Antibody Fv variants against a YcfA family protein

The target is a YcfA family protein, or possibly one domain of it, and the binder is an antibody Fv. The modelled site spans a helical stretch of the target and the neighbouring strands and loops.

Target sequence: MPKLPVLTPRDVIRILEKRGFVLDRAKGSHHIYLHPDTKRRTVVPVHRRDLPQGTLLSILKQAGIDREELEELL

Starting Fv: VH: QVQLVQSGAEVKKPGASVKVSCKAFGYTFTNGAIHWVRQAPGQGLEWVGWINPGDGDTNYAQKFQGRVTMTRDTSISTAYMELSRLRSDDTAVYYCARRPKDGNLLDIWGQGTMVTVSS VL: DIQMTQSPSSVSASVGDRVTIACRASESINNNVNWYQQRPGKAPQLLIYAADTLQSGVPSRFSGSGSGTDFTLTINSLQPEDFATYYCQQAAKLHVTFGGGTKLEIK

Co-folded model of the target and the binder:
Amino acid sequence: MPKLPVLTPRDVIRILEKRGFVLDRAKGSHHIYLHPDTKRRTVVPVHRRDLPQGTLLSILKQAGIDREELEELL
Amino acid sequence: QVQLVQSGAEVKKPGASVKVSCKAFGYTFTNGAIHWVRQAPGQGLEWVGWINPGDGDTNYAQKFQGRVTMTRDTSISTAYMELSRLRSDDTAVYYCARRPKDGNLLDIWGQGTMVTVSS
Amino acid sequence: DIQMTQSPSSVSASVGDRVTIACRASESINNNVNWYQQRPGKAPQLLIYAADTLQSGVPSRFSGSGSGTDFTLTINSLQPEDFATYYCQQAAKLHVTFGGGTKLEIK
């Protein structure tokens, strides 16, 4: 049973940027990241706390990043 | 080997247009974007814009909006930049560069195409 | 657009020196800075991306640091092949901007 790492919003944003995502816009504490080539969008709730695993999974799914890719990007 | 090969030097008169080509080798052409960056003699780098070869989507620097058109032909893995209504300050080396699918960076550059605009 | 201010515009140094080049963004861009080397008569080449990550094949004497608005490129133990012009580039937005460049000349 693979366990996801505990990541902050800053950690996830760095992962998204490594995969070519750029900030599209910010709505308060919600930052929308867009991949300009694939047009995938994902929403990162920016705050100072670690992301819940369900939130992290949702961000990665919307970004098209699977668990294997995540481990390579860490 | 991954590379971008550009068309040869051009000499143009003010008011004309120029179309520079950039052919991709060694990678899947639709897996990334092609950026165009120019450099006037003795000057720094100036971004012109990019094209997504997959869907043809483009994004141009404001300075070039209305004068530049970027296109591609996926059957020959080639991107094009056309700049119209040329003036002497468009004299520059024009580079194409690849933004890979997995990064916001320009990792492969063409050799450059000198465009000279003179009367 | 995000302005990138690069300093100094030129620097003279000797082989073996440590050289530091600065780049400042007009707004916070997190780690979204790339560095390029351009040797005379050649196309630019990527050195560093994401502020501090070396591109494959780049010698370890090159390093990058910074976040937010202030970034540096450092060359430890300068070699003859390092005399070139260096550019920072912001990659935070869809529109790209470059710094004005820093020409590194042999003393």
């Amino acid at each position: 049973m693979p366990k996801l790492p505990v990541l902050t919003p800053r950690d996830v944003i760095r992962i998204l940027e490594k995969r070519g995502f750029v900030l599209d816009r910010a709505k308060g504490s919600h930052h929308i990241y867009l991949h300009p080539d694939t047009k995938r969008r994902t929403v990162v709730p920016v705050h100072r706390r670690d992301l819940p695993q369900g939130t992290l999974l949702s961000i990665l799914k919307q970004a098209g990043i699977d668990r294997e890719e995540l481990e390579e990007l860490l | 080997q991954v590379q971008l090969v550009q068309s040869g030097a051009e000499v143009k008169k003010p008011g004309a247009s120029v179309k520079v080509s950039c052919k991709a080798f060694g990678y899947t052409f639709t897996n990334g974007a092609i950026h165009w960056v120019r450099q006037a003699p003795g000057q720094g780098l100036e971004w012109v814009g990019w094209i997504n070869p997959g869907d043809g989507d483009t994004n141009y620097a404001q300075k070039f909006q209305g004068r530049v058109t970027m296109t591609r032909d996926t059957s020959i893995s080639t991107a094009y930049m056309e700049l119209s209504r040329l003036r002497s300050d468009d004299t520059a080396v024009y580079y194409c560069a690849r933004r890979p699918k997995d990064g916001n960076l320009l990792d492969i550059w063409g050799q450059g195409t000198m465009v000279t605009v003179s009367s | 657009d995000i302005q990138m201010t690069q300093s100094p515009s030129s620097v003279s140094a000797s082989v073996g020196d440590r050289v530091t080049i600065a780049c400042r963004a007009s707004e916070s861009i997190n780690n979204n800075v790339n560095w390029y080397q351009q040797r005379p008569g050649k196309a630019p080449q990527l050195l560093i991306y994401a502020a501090d990550t070396l591109q494959s094949g780049v010698p370890s004497r090159f390093s990058g640091s910074g976040s937010g608005t202030d970034f540096t490129l450092t060359i430890n133990s300068l070699q003859p092949e390092d005399f070139a012009t260096y550019y920072c580039q912001q990659a935070a937005k869809l529109h790209v901007t470059f710094g004005g460049g820093t020409k590194l000349e042999i003393k």

Numbering runs sequentially along each chain rather than by an antibody scheme. Binder residues are labelled VH or VL, and unlabelled residues belong to the target. The site comprises R10, I13, E17, K18 and R19 in helix, V22, L23, Y33, L34, H35 and K39 in strands, and G20, F21, P36 and D37 in loops. All structures and binding changes here come from computation, not measurement.

In the starting complex, CDR-H2 places VH W50 against P36, while VH D55 and VH D57 form salt bridges with K39. In CDR-H3, VH R99 pairs with D37, VH K101 makes a backbone hydrogen bond to H35, and VH D102 lies against R19 in a salt bridge. VL N32 hydrogen-bonds to E17, VL D52 pairs with R14, and VL L94 rests on V22 and P36. Each mutant is made from and compared with the template, meaning the best design so far, which at first is the starting Fv.

1. VH N52->K replaces a CDR-H2 asparagine that only grazes P36, D37 and K39. Predicted binding is weaker, and the template stays. The mutant cannot be placed reliably on the target, so its contacts are unknown. Lysine could in principle pair with D37, but it may be too long for the space or be repelled by K39.

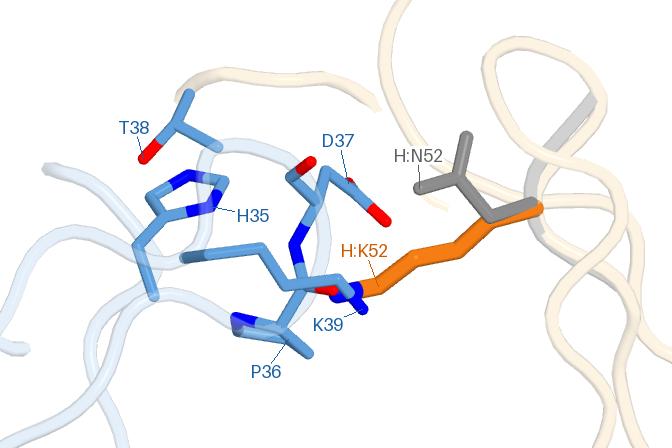
VH N52->K laid onto the template's pose, with the old side chain in gray, the new one in orange and target residues H35 to K39 in blue. Throughout, dashed lines are the polar contacts of just the one model drawn; a bond that most other predictions lack is treated as absent in the text.

2. VL A50->Q changes a CDR-L2 alanine in marginal contact with R14. The mutant is predicted to bind more strongly and becomes the template. The glutamine lies against E17. Its extra length probably lets it reach helix surface that a methyl group cannot, and a neutral amide suits such charged surroundings.

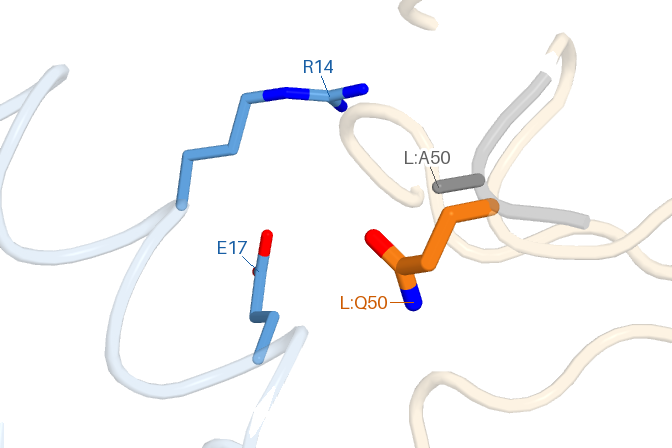
VL A50->Q with target residues R14 and E17.

3. VL N32->H alters the CDR-L1 asparagine that lies against E17 and hydrogen-bonds to it. Predicted binding is far weaker, so asparagine stays. No dependable pose emerges for this mutant. One possibility is that the bulkier, rigid ring cannot reproduce the amide's hydrogen-bond geometry.

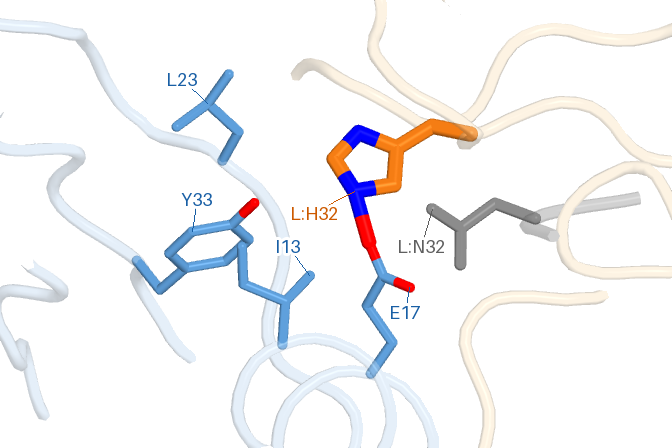
VL N32->H with target residues I13, E17, L23 and Y33.

4. VL K93->R exchanges one basic residue for another in CDR-L3, where the lysine has no lasting contact with the target. Binding is computed to be stronger, and the replacement joins VL Q50 in the template. Arginine settles against L23 and VL L94 gains contact with L34, although the salt bridge from VL D52 to R14 is lost. Since the charge is unchanged, the likely benefit is shape, with the flat guanidinium group offering more surface for packing.

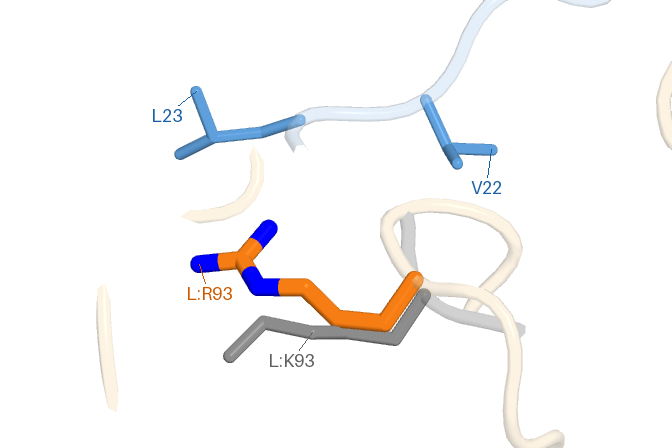
VL K93->R with target residues V22 and L23.

5. VH N52->M replaces an asparagine that, in the present template, hydrogen-bonds to D37. The prediction is for far weaker binding, and the mutant is set aside. Methionine contacts P36 and D37, but the hydrogen bond is gone and VH W50 loses its hold on P36. Together with the lysine mutant, this suggests that a short polar residue fits here better than a long one.

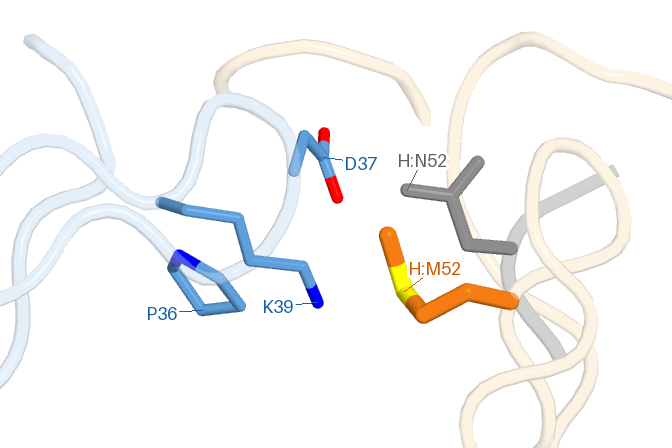
VH N52->M with target residues P36, D37 and K39.

6. VL A92->T puts a branched side chain in CDR-L3, where alanine brushes V22 and L23. Predicted binding is much weaker, and the template is unchanged. The threonine's backbone hydrogen-bonds to the backbone of L23, so the contacts do not explain the loss. Branching close to the main chain may strain the loop.

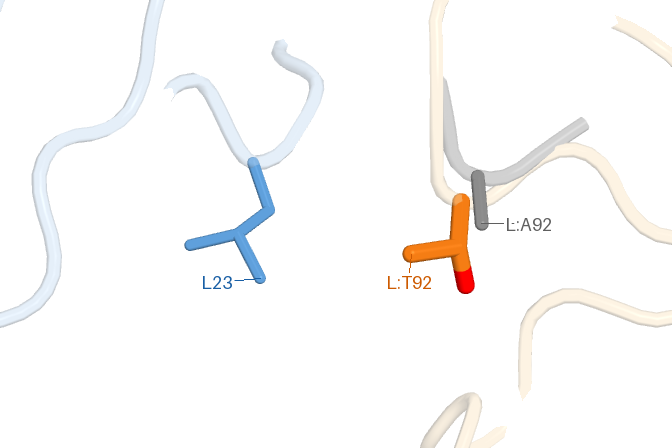
VL A92->T with target residue L23.

7. VL A92->Y places an aromatic ring at the same position, in place of alanine's light touch on V22 and L23. This mutant is predicted to bind more weakly and is not kept. Tyrosine makes the backbone hydrogen bond with L23 and leans on that residue, while VL R93 loses its own contact there. The ring seems to compete with its neighbour for the same leucine.

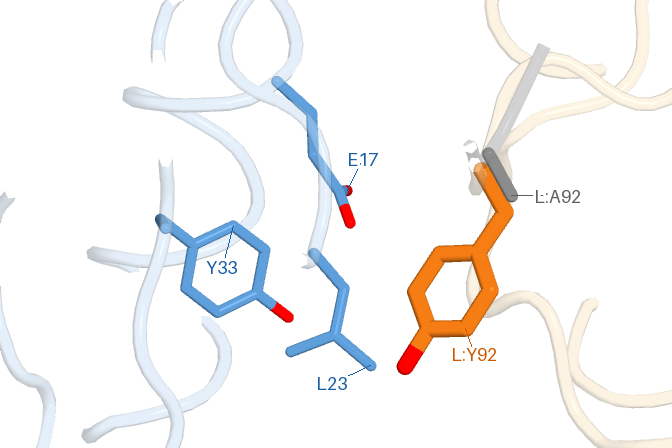
VL A92->Y with target residues E17, L23 and Y33.

8. VH R99->G removes the CDR-H3 side chain that covers P36 and forms a salt bridge with D37. Computed binding is far weaker, so arginine remains. The mutant's pose is too uncertain to read contacts from. Glycine can supply neither charge nor side-chain packing, and it probably loosens the loop as well.

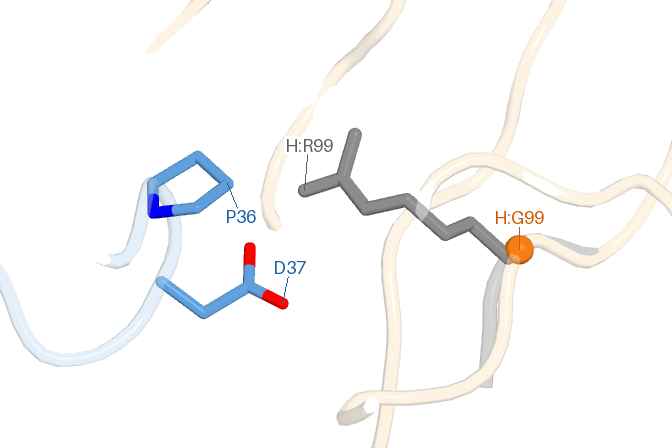
VH R99->G laid onto the template's pose, with target residues P36 and D37.

9. VH N104->W enlarges a CDR-H3 residue that makes only glancing contact with G20 and V22. Weaker binding is predicted, and the template stands. Tryptophan spreads over V22 and P36, but VH R99 no longer rests on P36. The new hydrophobic contact may not repay the disturbance to that arginine.

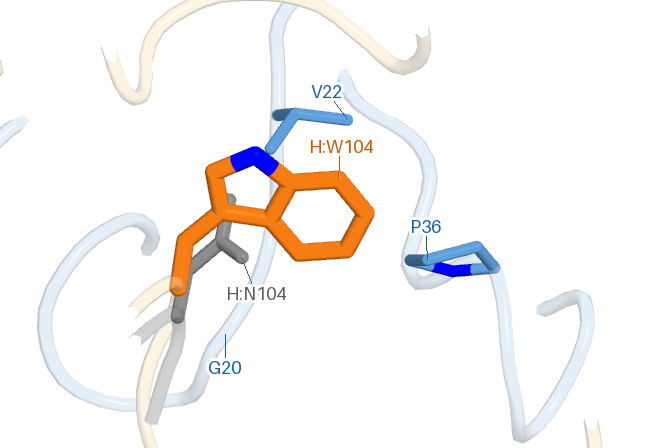
VH N104->W with target residues G20, V22 and P36.

10. VL N32->R brings a positive charge to the position where asparagine touches and hydrogen-bonds to E17. Predicted binding is weaker, and the replacement is dropped. Arginine still lies against E17 but hydrogen-bonds to its backbone, forming no salt bridge. Elsewhere, VH D57 gains packing against K39 and VH K101 loses its backbone bond to H35. As with histidine, the side chain may be too large to meet the glutamate as asparagine does.

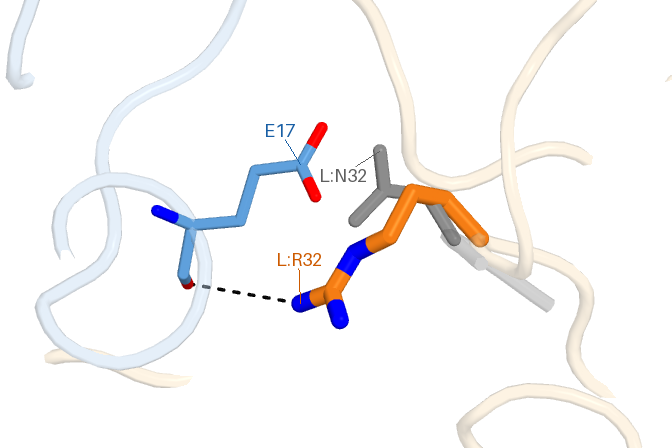
VL N32->R with target residue E17.

11. VL A92->L substitutes a larger aliphatic residue for the alanine that skims V22 and L23. Binding is predicted to be far weaker, leaving the template as it is. Leucine contacts L23 and makes the backbone hydrogen bond with it, and VH N104 gains contact with V22. However, VH W50 leaves P36, and E17 loses both a hydrogen bond from VL N30 and packing from VL N32. All three larger residues fare worse than alanine, which suggests that added bulk here is hard to accommodate even when the local contacts look good.

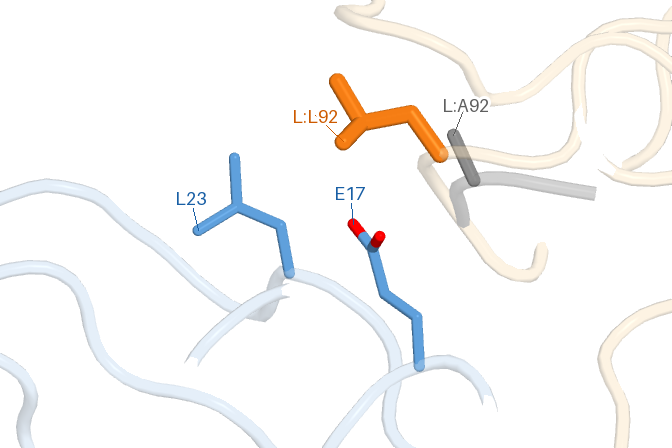
VL A92->L with target residues E17 and L23.

12. VL R93->V swaps the arginine lying against L23 for a short hydrophobic residue. The result is far weaker predicted binding, and arginine is retained. Valine only just reaches V22, and VL N32 loses its packing against E17. Reach appears to matter more here than hydrophobicity alone.

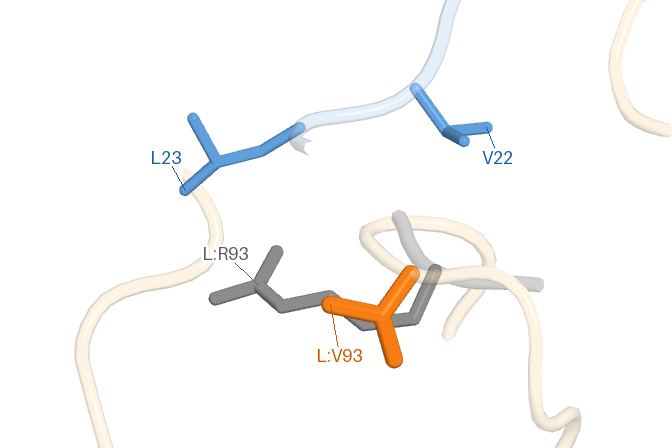
VL R93->V with target residues V22 and L23.

13. VH D102->Y replaces the CDR-H3 aspartate that forms a salt bridge with R19. Predicted binding is about the same, and the template keeps aspartate. Tyrosine lies along R19, and VH D57 gains packing against K39. Aromatic rings often sit well against arginine, so these contacts may offset the lost charge pair.

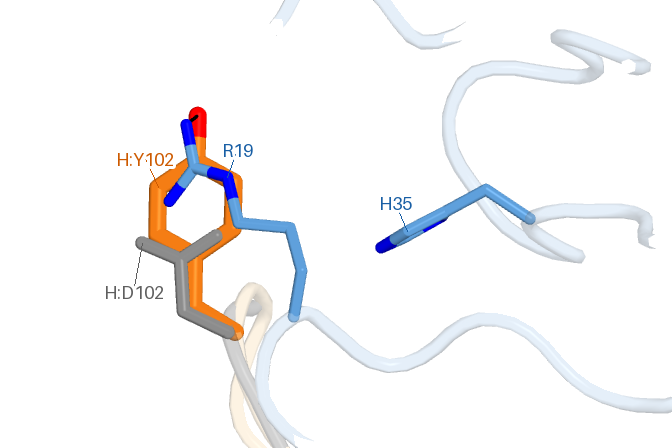
VH D102->Y with target residues R19 and H35.

14. VH G103->Y adds a large side chain to a CDR-H3 glycine in faint contact with K18, R19 and G20. Predicted binding is stronger, and this mutant becomes the template. The tyrosine itself merely grazes G20, so its own contacts do not explain the gain. Next door, VH D102 gains a backbone-to-backbone hydrogen bond with G20 and a hydrogen bond to H35, while VH K101 loses its bond to H35. VH D57 also gains packing against K39. Replacing the flexible glycine may favor a loop shape that presents the neighbouring residues better.

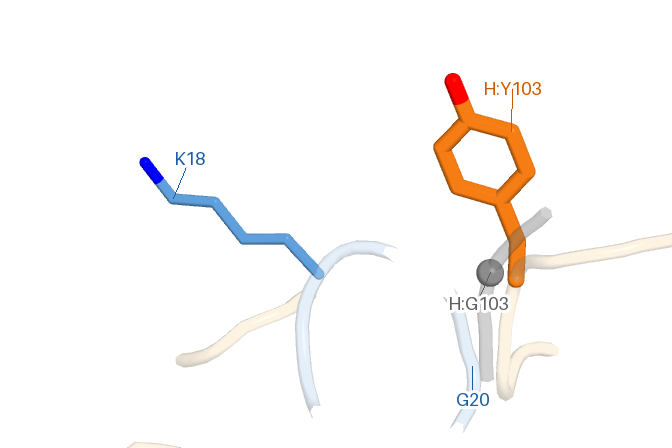
VH G103->Y with target residues K18 and G20.

15. VL R93->K restores the starting lysine where arginine rests on L23, now with VH Y103 present. The mutant is computed to bind more weakly, so arginine stays. Lysine makes only slight contact with V22 and L23. VL A92 loses the backbone hydrogen bond with L23 that it has in this template, VL L94 loses L34, and VH D57 loses its packing against K39. Arginine probably helps seat this whole stretch of CDR-L3 in a way that positive charge alone does not.

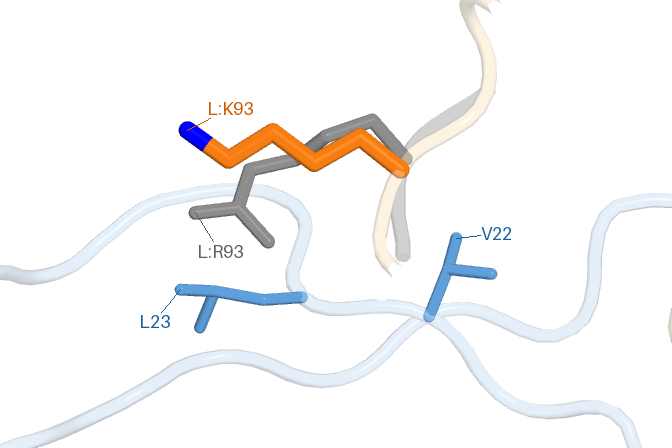
VL R93->K with target residues V22 and L23.

16. VH D102->Y is now made beside VH Y103, where the aspartate lies against R19 in a salt bridge, bonds backbone to backbone with G20 and hydrogen-bonds to H35. Predicted binding is essentially unchanged, and the template stays. Tyrosine keeps only the packing against R19, while VH K101 regains its backbone bond to H35. The loop appears to have two comparable ways of meeting this surface.

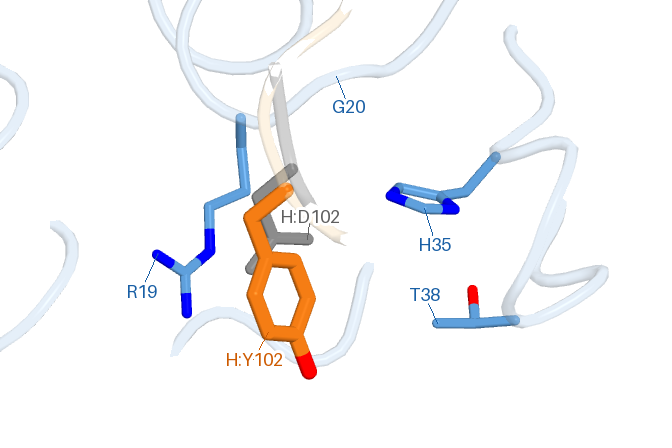
VH D102->Y with target residues R19, G20, H35 and T38.

The best design overall is mutant 14, which carries VL A50->Q, VL K93->R and VH G103->Y. Its predicted binding is far stronger than that of the starting Fv, and its interface is modelled with confidence.

Final Fv: VH: QVQLVQSGAEVKKPGASVKVSCKAFGYTFTNGAIHWVRQAPGQGLEWVGWINPGDGDTNYAQKFQGRVTMTRDTSISTAYMELSRLRSDDTAVYYCARRPKDYNLLDIWGQGTMVTVSS VL: DIQMTQSPSSVSASVGDRVTIACRASESINNNVNWYQQRPGKAPQLLIYQADTLQSGVPSRFSGSGSGTDFTLTINSLQPEDFATYYCQQAARLHVTFGGGTKLEIK

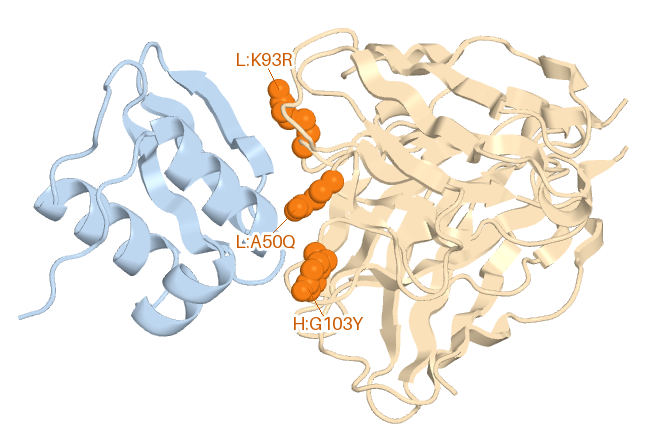
The whole final complex, with the target in pale blue, the Fv in pale orange and the side chains that differ from the start as orange spheres.

Against this target, the predictions favor a binder that engages three patches together. Around P36, D37 and K39, they favor packing on the proline with complementary polar groups beside it. VH W50 and VH R99 cover P36, VH R99 and the short amide of VH N52 engage D37, and the acidic VH D57 pairs with K39. On the hydrophobic strand residues, they favor a small VL A92 whose backbone bonds to L23 and an arginine at VL 93 that reaches the same leucine, with VL L94 covering V22, L34 and P36.

Along the helix and the loop after it, the modelled interface is largely polar. The amides of VL N30 and VL N32 hydrogen-bond to E17, and that of VH N104 to the backbone of G20. VH 102 meets R19 about equally well as aspartate or tyrosine. Glutamine is favored over alanine at VL 50 and tyrosine over glycine at VH 103, although neither is a main contact in the final model, so their benefit may be partly indirect.

The predictions argue against long side chains at VH 52, larger ones at VL 32 and VL 92, tryptophan at VH 104, and giving up the arginine at VH 99 or VL 93. Added bulk often makes a new local contact on this surface, but that contact has to be weighed against those it displaces at P36, L23 and E17.